Engineer: Which surface does the binder cover, and what can its side chains find there? The target is an antitoxin SocA-like Panacea domain-containing protein, and the design is a 72-residue minibinder.

Target sequence: MVLLNQVSDWFLSKESMTHKKLQKLCYYAQAWYCALYNDGPLFENEIQAWVHGPVIPDLYHRYSCYGWEPIPKVDFNEGILNERVLNILDSVYSTYGPYDGDQLEASTHSETPWQNARKGLEPWEPGTEVITYKAMRDFYKALYEQGQAD

Starting binder: SREEYERNIEKLKLYAMKYLREYKGDAEKTVEKLKDFGEKNGISLEKVKEIAEYLAKFDQDYIKNRRILKNR

Backbone model:
């Protein structure tokens, strides 16, 4: 288990990016960690199903001041994270990092963890339902197993 | 106003994502569903197509790529 800010700073060490993109990358890091490991979440901060996809409210409060502007690139000492965490972050960034925040939002909208937490809401309707560790584990573990069979 | 237009663009994107999911990435069917929304809210058909096609392109590539995500 690590701090959310260590995860977000790791991603920002790779490139300057919008708040929306950072949120989705942190979401995918948590989701895939939950799918692949049994020792609890990567970080303890909750993730909620907002209009624009999964959002970590603690991260929102930190970076919402940038609006649509990219958050600057930062330095990060990878030596503070263990190999398992670094491998997850590298894999998530390799897979999702080529896409912008709107594309990643669209990705999360097509996946059951977000969809199920939005049940009964119109696309523009605000909601704060928590996306559970189980919901993330079930979907992404199935997705991982499909990729292994190919 | 500009602010109203930007809000309507955001709503359009949300509907586009919904219909792209329902139509398995078919941008043409998605545009057909969004034509009336665009017209009523001052969004050109050309802009509706641009948004739907941009989001559709990612969805197809993403499905292929997410199958190979590996943990090391």
């Amino acid at each position: 288990m690590v701090l959310l800010n260590q995860v977000s700073d790791w991603f920002l060490s790779k490139e300057s990016m919008t708040h929306k993109k950072l949120q989705k990358l942190c979401y995918y890091a948590q989701a895939w960690y939950c799918a692949l490991y049994n020792d609890g979440p990567l970080f303890e901060n909750e993730i909620q199903a907002w209009v624009h996809g999964p959002v970590i409210p603690d991260l929102y409060h930190r970076y919402s001041c940038y609006g649509w502007e990219p958050i600057p690139k930062v330095d990060f000492n990878e030596g503070i994270l263990n190999e398992r965490v670094l491998n997850i972050l590298d894999s998530v960034y390799s897979t999702y990092g080529p896409y912008d925040g709107d594309q990643l939002e669209a990705s999360t909208h097509s996946e059951t963890p977000w969809q199920n937490a939005r049940k009964g809401l119109e696309p523009w309707e605000p909601g704060t339902e928590v996306i559970t560790y189980k919901a993330m584990r079930d979907f992404y573990k199935a997705l991982y197993e499909q990729g292994q069979a190919d | 106003s500009r602010e109203e237009y930007e809000r309507n663009i955001e709503k359009l994107k949300l509907y586009a994502m919904k219909y792209l999911r329902e139509y398995k990435g078919d941008a043409e069917k998605t545009v057909e569903k969004l034509k009336d929304f665009g017209e009523k809210n001052g969004i050109s058909l050309e802009k509706v197509k641009e948004i739907a096609e941009y989001l559709a392109k990612f969805d197809q590539d993403y499905i292929k790529n997410r199958r190979i995500l590996k943990n090391r």

Analyst: It is a mostly helical surface with adjoining loops, mixing aromatic, small polar and acidic side chains. Every structure and outcome we discuss is computed, not measured.

Engineer: What does R72K do to the strength of the complex?

Analyst: Nothing notable is predicted, so the start remains the working design. The mutation keeps a positive charge at the tip of the binder's terminal loop. Neither version docks reliably, leaving no contacts to compare.

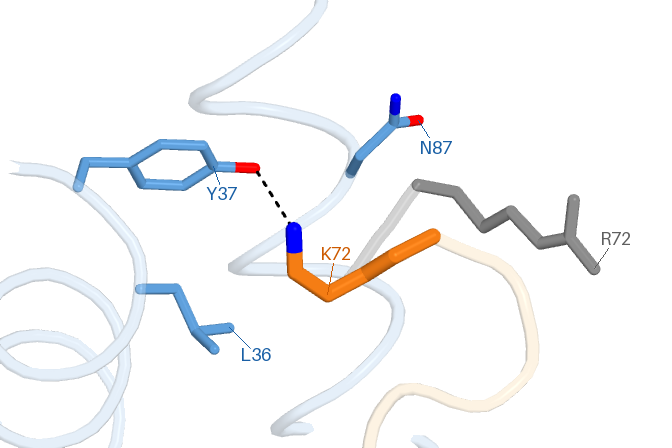
R72K near target Leu36, Tyr37 and Asn87, with the old side chain gray, the new one orange and target residues blue. Dashes in these pictures mark polar contacts in a single prediction; a bond that most other predictions lack is treated as absent in the text.

Engineer: Is L14S with K70N favourable or unfavourable for binding?

Analyst: Unfavourable, as modelled, and the pair is dropped. Helix 1 loses a hydrophobic side chain and the loop loses a charge. With no dependable placement before or after, contacts cannot explain the result.

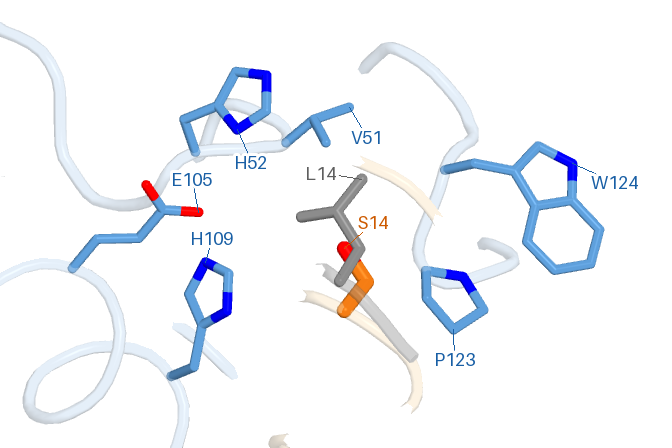
L14S with target Val51, His52, Pro123 and Trp124.

Engineer: Is there any binding benefit from D59I?

Analyst: Yes, a large predicted benefit, and it enters the working design. The binder now has a credible placement, with Ile59 in helix 3 grazing target Ala106, Ser107 and Ser110. Such light contact suggests that removing a carboxylate, which is costly to bury, may matter as much as adding hydrophobic surface.

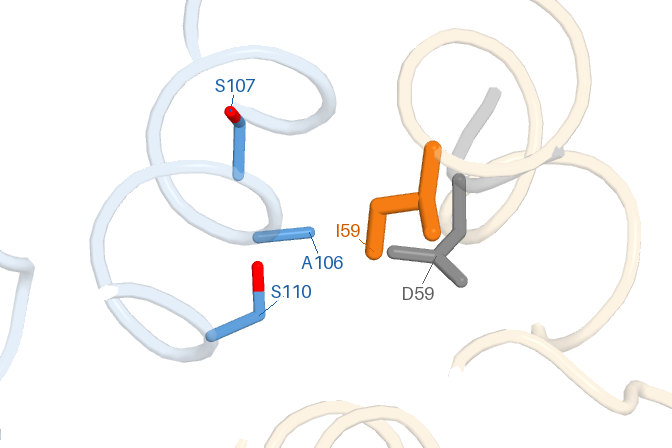
D59I with target Ala106, Ser107 and Ser110.

Engineer: Is R72Q an improvement or a regression over that working design?

Analyst: A predicted regression, so arginine stays. Binder Arg72 now forms a salt bridge with target Asp90 and a hydrogen bond to Ser91. Glutamine keeps the hydrogen bond and rests against target Leu36 and Ser91, which apparently does not repay the lost charge pairing.

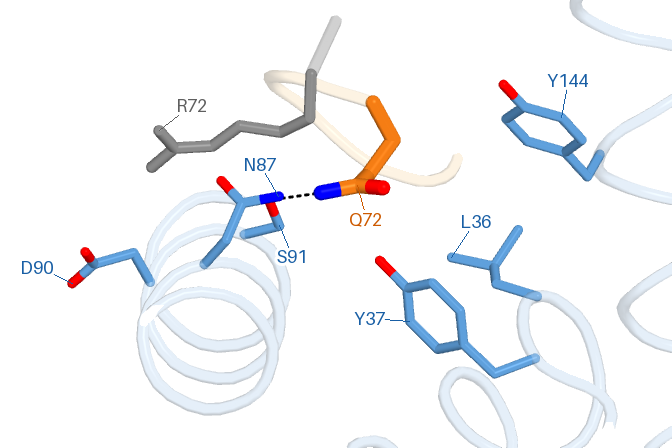
R72Q with target Leu36, Asp90 and Ser91.

Engineer: Should L55K with R66E go forward?

Analyst: No; the pair is predicted to undermine binding severely. Binder Leu55, in helix 3, lies against target Asp102 and Ala106, while loop residue Arg66 has no lasting partner. The variant no longer docks convincingly. Placing a charge at the packed leucine site is a plausible cause, but the trial does not separate the mutations.

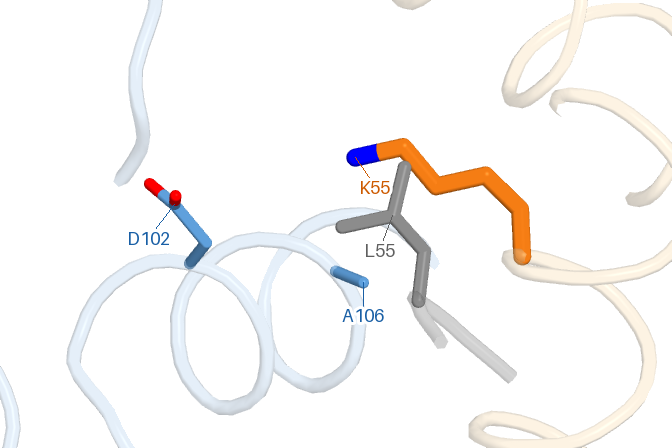
L55K with target Asp102 and Ala106.

Engineer: How does Y62E affect the strength of the complex?

Analyst: It weakens it greatly in the prediction and is discarded. Binder Tyr62, in helix 3, leans on target Leu143; with glutamate, the binder's position becomes uncertain. A negative charge probably suits that hydrophobic neighbour poorly.

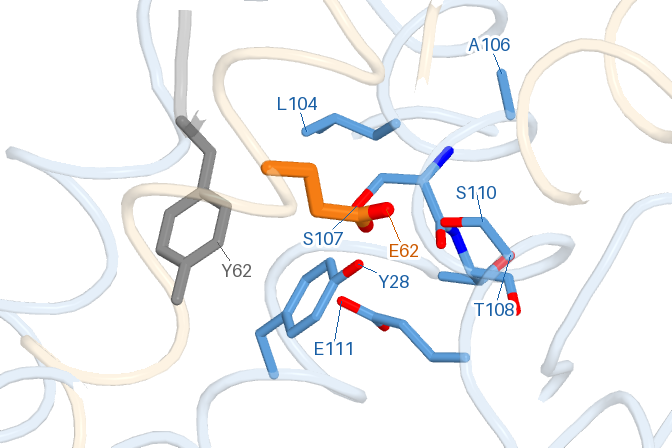
Y62E laid onto the earlier design's pose, with target Tyr28, Ser107, Ser110 and Glu111.

Engineer: Is D61L favourable or unfavourable?

Analyst: Strongly unfavourable for predicted binding, so aspartate stays. Binder Asp61, also in helix 3, hydrogen-bonds to target Tyr99. Leucine's side chain cannot do that, and the variant has no reliable placement, suggesting that this polar link helps position the helix.

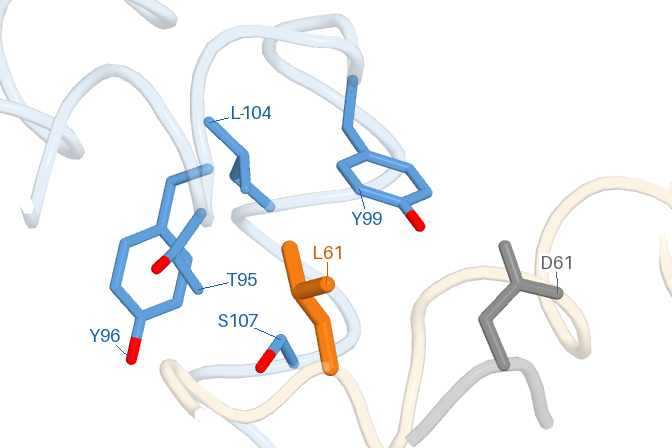
D61L laid onto the earlier design's pose, with target Thr95, Tyr96 and Tyr99.

Engineer: Does Y15M bring any binding benefit?

Analyst: No benefit and no harm are predicted, so tyrosine remains. Binder Tyr15, in helix 1, sits against target Pro123 and Trp124, whereas methionine makes no consistent contact. The ring's packing therefore looks dispensable.

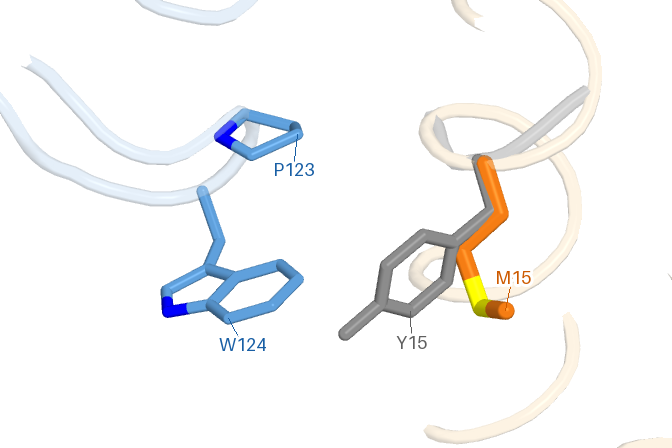
Y15M with target Pro123 and Trp124.

Engineer: Is Y15R with N71D an improvement or a regression?

Analyst: A large computed regression, and neither is kept. Binder Tyr15's packing gives way to an uncertain placement, while loop residue Asn71 has no stable contact to lose. Since methionine is tolerated at position 15, one or both new charges seem likelier causes than the missing ring.

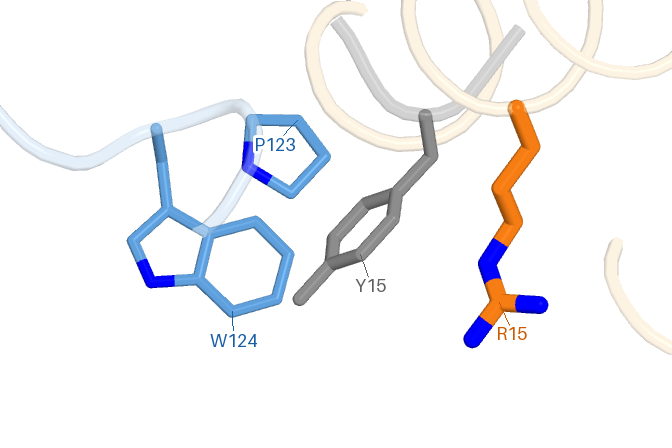
Y15R with target Pro123 and Trp124.

Engineer: Should R21A go forward?

Analyst: Yes; it is predicted to boost binding and joins the working design. Binder Arg21, in helix 1, touches target Ser110 and Gln115, while alanine reaches only Ser110. The contacts alone do not explain the gain. Alanine's preference for helices, or its smaller, uncharged side chain, may help.

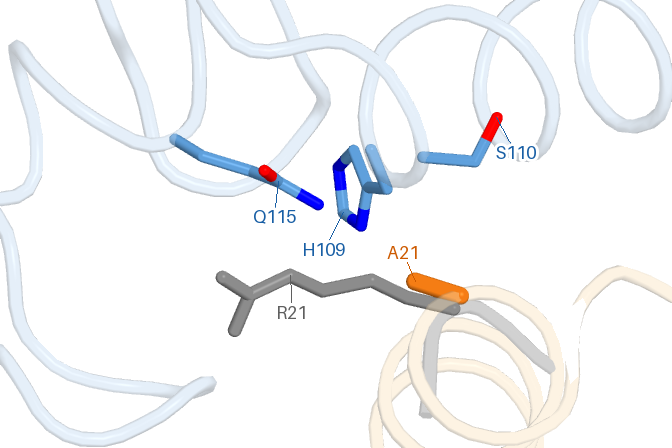
R21A with target His109, Ser110 and Gln115.

Engineer: What does K57E do to the strength of the complex?

Analyst: It weakens the modelled complex, so lysine stays. Both side chains reach from helix 3 to target Tyr99, and glutamate even adds a hydrogen bond to target Gln103. Those contacts do not account for the loss, though a negative charge may be unwelcome near target Asp100 and Asp102.

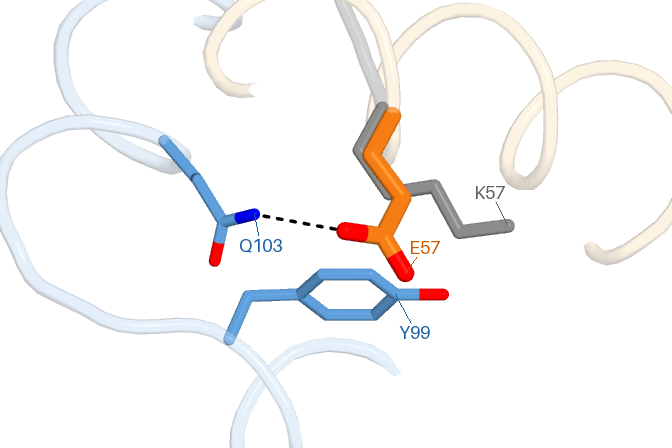
K57E with target Tyr99 and Gln103.

Engineer: Is L55S with R66A favourable or unfavourable?

Analyst: Highly unfavourable in the prediction, and both are set aside. Binder Ser55 loses leucine's packing against target Asp102, and the binder shifts. Position 66 goes from brushing target Gly147 and Asp150 to brushing Thr95, Tyr96 and Tyr99.

Binder Tyr15 gains contacts with target Glu122 and Pro123, as does binder Phe58 with Gln103. However, binder Lys13 loses its salt bridge to target Asp102, and binder Tyr54 loses its hydrogen bond and packing with Asp100. Leu55 may hold this region in register, but both trials replacing it also change Arg66.

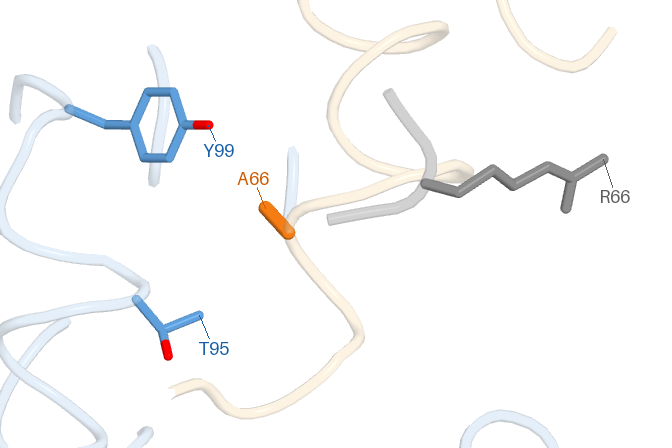
R66A with target Thr95 and Tyr99, the old binder laid onto the new pose.

Engineer: Any binding benefit from L69K?

Analyst: None; it is a predicted liability and is left out. Binder Leu69, in the loop, nestles against target Trp32 and Ser91. Lysine offers only a backbone hydrogen bond to Ser91, so the likely cost is lost hydrophobic contact with the tryptophan ring.

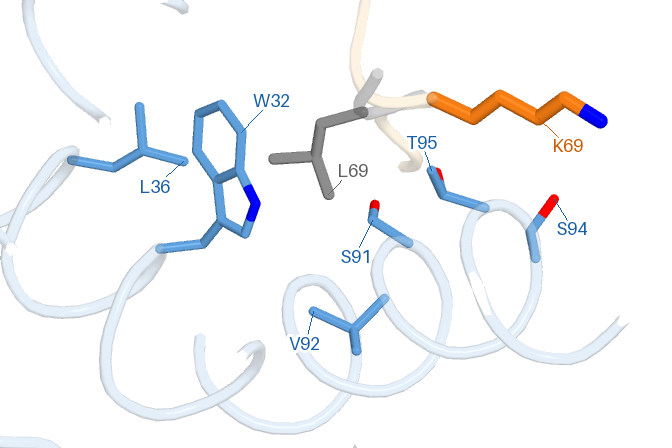
L69K with target Trp32, Ser91 and Val92.

Engineer: Is F58P with Y62Q an improvement or a regression?

Analyst: A predicted improvement, and both helix 3 mutations enter the working design. Binder Phe58 contacts target Tyr96, Tyr99 and Ser107; proline exchanges Tyr96 for Gln103. Binder Gln62 keeps tyrosine's contact with target Leu143. Elsewhere, binder Ile59 settles against target Ser110, while binder Tyr54 and Lys57 lose their packing with Asp102 and Tyr99, respectively.

Proline usually disrupts helices, but might adjust this one's fit; neither mutation can be credited alone. Glutamine's acceptance here hints that glutamate's problem at position 62 is its charge.

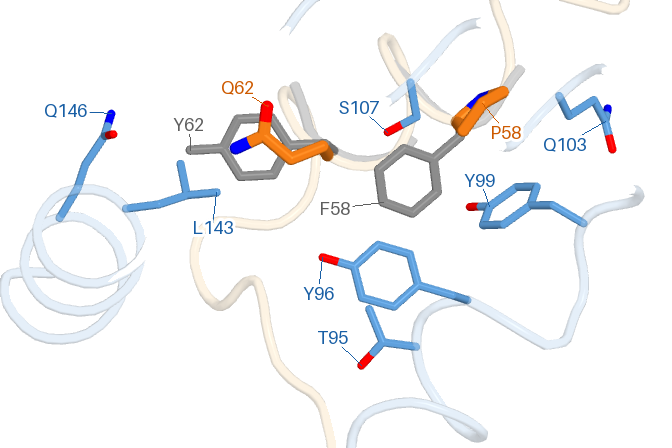
F58P and Y62Q with target Tyr96, Tyr99, Gln103, Ser107 and Leu143.

Engineer: Should R66K go forward?

Analyst: It is optional; predicted binding is essentially unaffected, and the working design keeps arginine. Binder Arg66 rests on target Asp150, whereas lysine only skims Gly147. That packing seems expendable, at least when the positive charge is preserved.

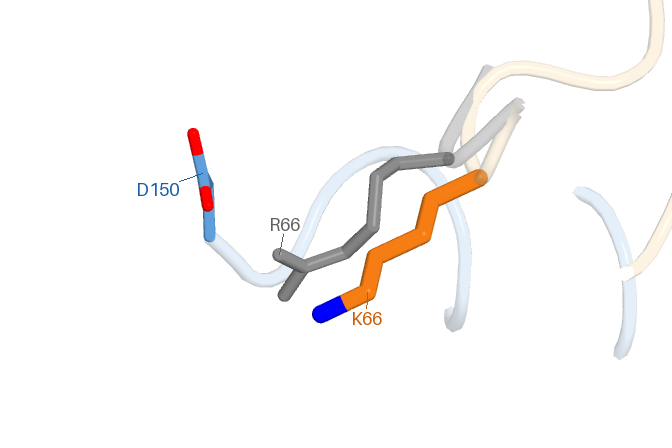
R66K with target Asp150.

Engineer: What does K11V together with R66K do to the strength of the complex?

Analyst: Nothing notable, as computed, so neither is adopted. In helix 1, valine gives up binder Lys11's contact with target Trp124, while binder Tyr15 picks up Pro123, perhaps compensating. Lys66 again trades target Asp150 for a light touch on Gly147. As R66K alone is neutral, K11V appears tolerated too.

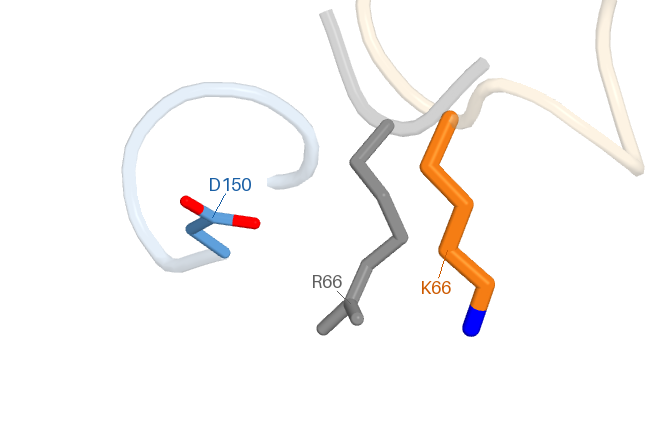
R66K in the paired variant, with target Asp150.

Engineer: Is I68V favourable or unfavourable?

Analyst: Neither; it looks neutral in the prediction, and isoleucine stays. Binder Ile68, in the loop, fits against target Trp32 and Leu143. The shorter valine only grazes Thr95, Leu143, Tyr144 and Gly147, but binder Arg66 gains a salt bridge to target Asp150, which may offset the looser packing.

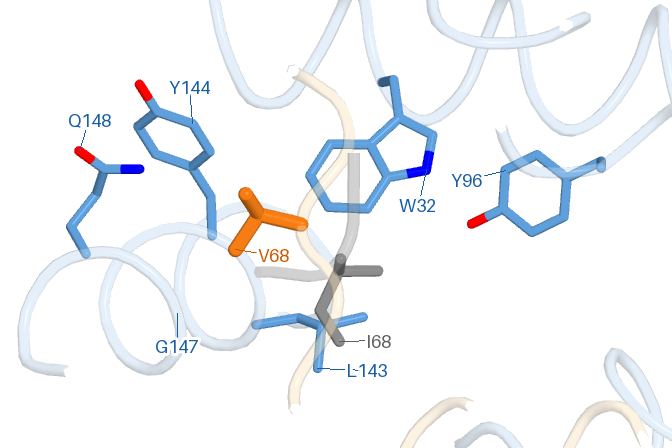
I68V with target Trp32, Leu143, Tyr144 and Gly147.

Engineer: Which design ranks best overall?

Analyst: The one carrying R21A, F58P, D59I and Y62Q. It ranks far above the start and has a confidently predicted interface.

Final binder: SREEYERNIEKLKLYAMKYLAEYKGDAEKTVEKLKDFGEKNGISLEKVKEIAEYLAKPIQDQIKNRRILKNR

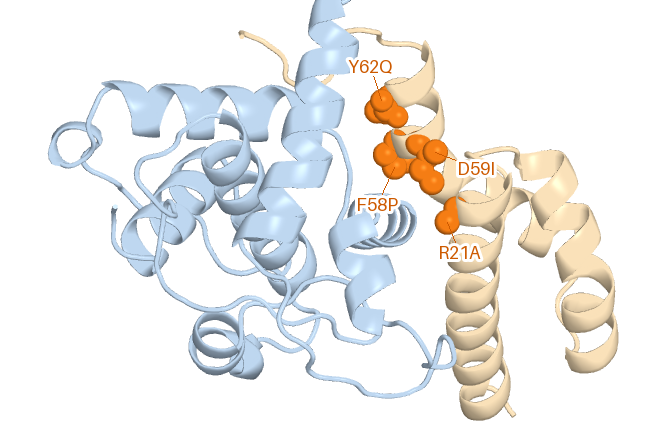
The final complex, with the target pale blue, the binder pale orange and side chains that differ from the start as orange spheres.

Engineer: What does this target want from a binder?

Analyst: In helix 3, the predictions most clearly favour isoleucine over aspartate at position 59, facing target Ser110. They also favour hydrophobic Leu55 against target Asp102 and Ala106, a hydrogen-bond acceptor at 61 for Tyr99, and Pro58 paired with neutral Gln62. Binder Tyr54 adds polar links to target Asp100 and Gln103.

In helix 1, they favour small Ala21. Binder Leu14 covers target Val51, His52, Pro123 and Trp124, binder Met17 meets Glu105, Ala106 and His109, and binder Lys13 pairs with Asp102, though no trial isolates these three. In the loop, they favour hydrophobic Leu69 on target Trp32 and positive Arg72 beside target Asp90. Positions 11, 15, 66 and 68 allow some variation.

The predictions argue against acidic side chains at binder positions 57, 59 and 62, leucine at 61, lysine at 69 and, less certainly, polar replacements at 14 and 55.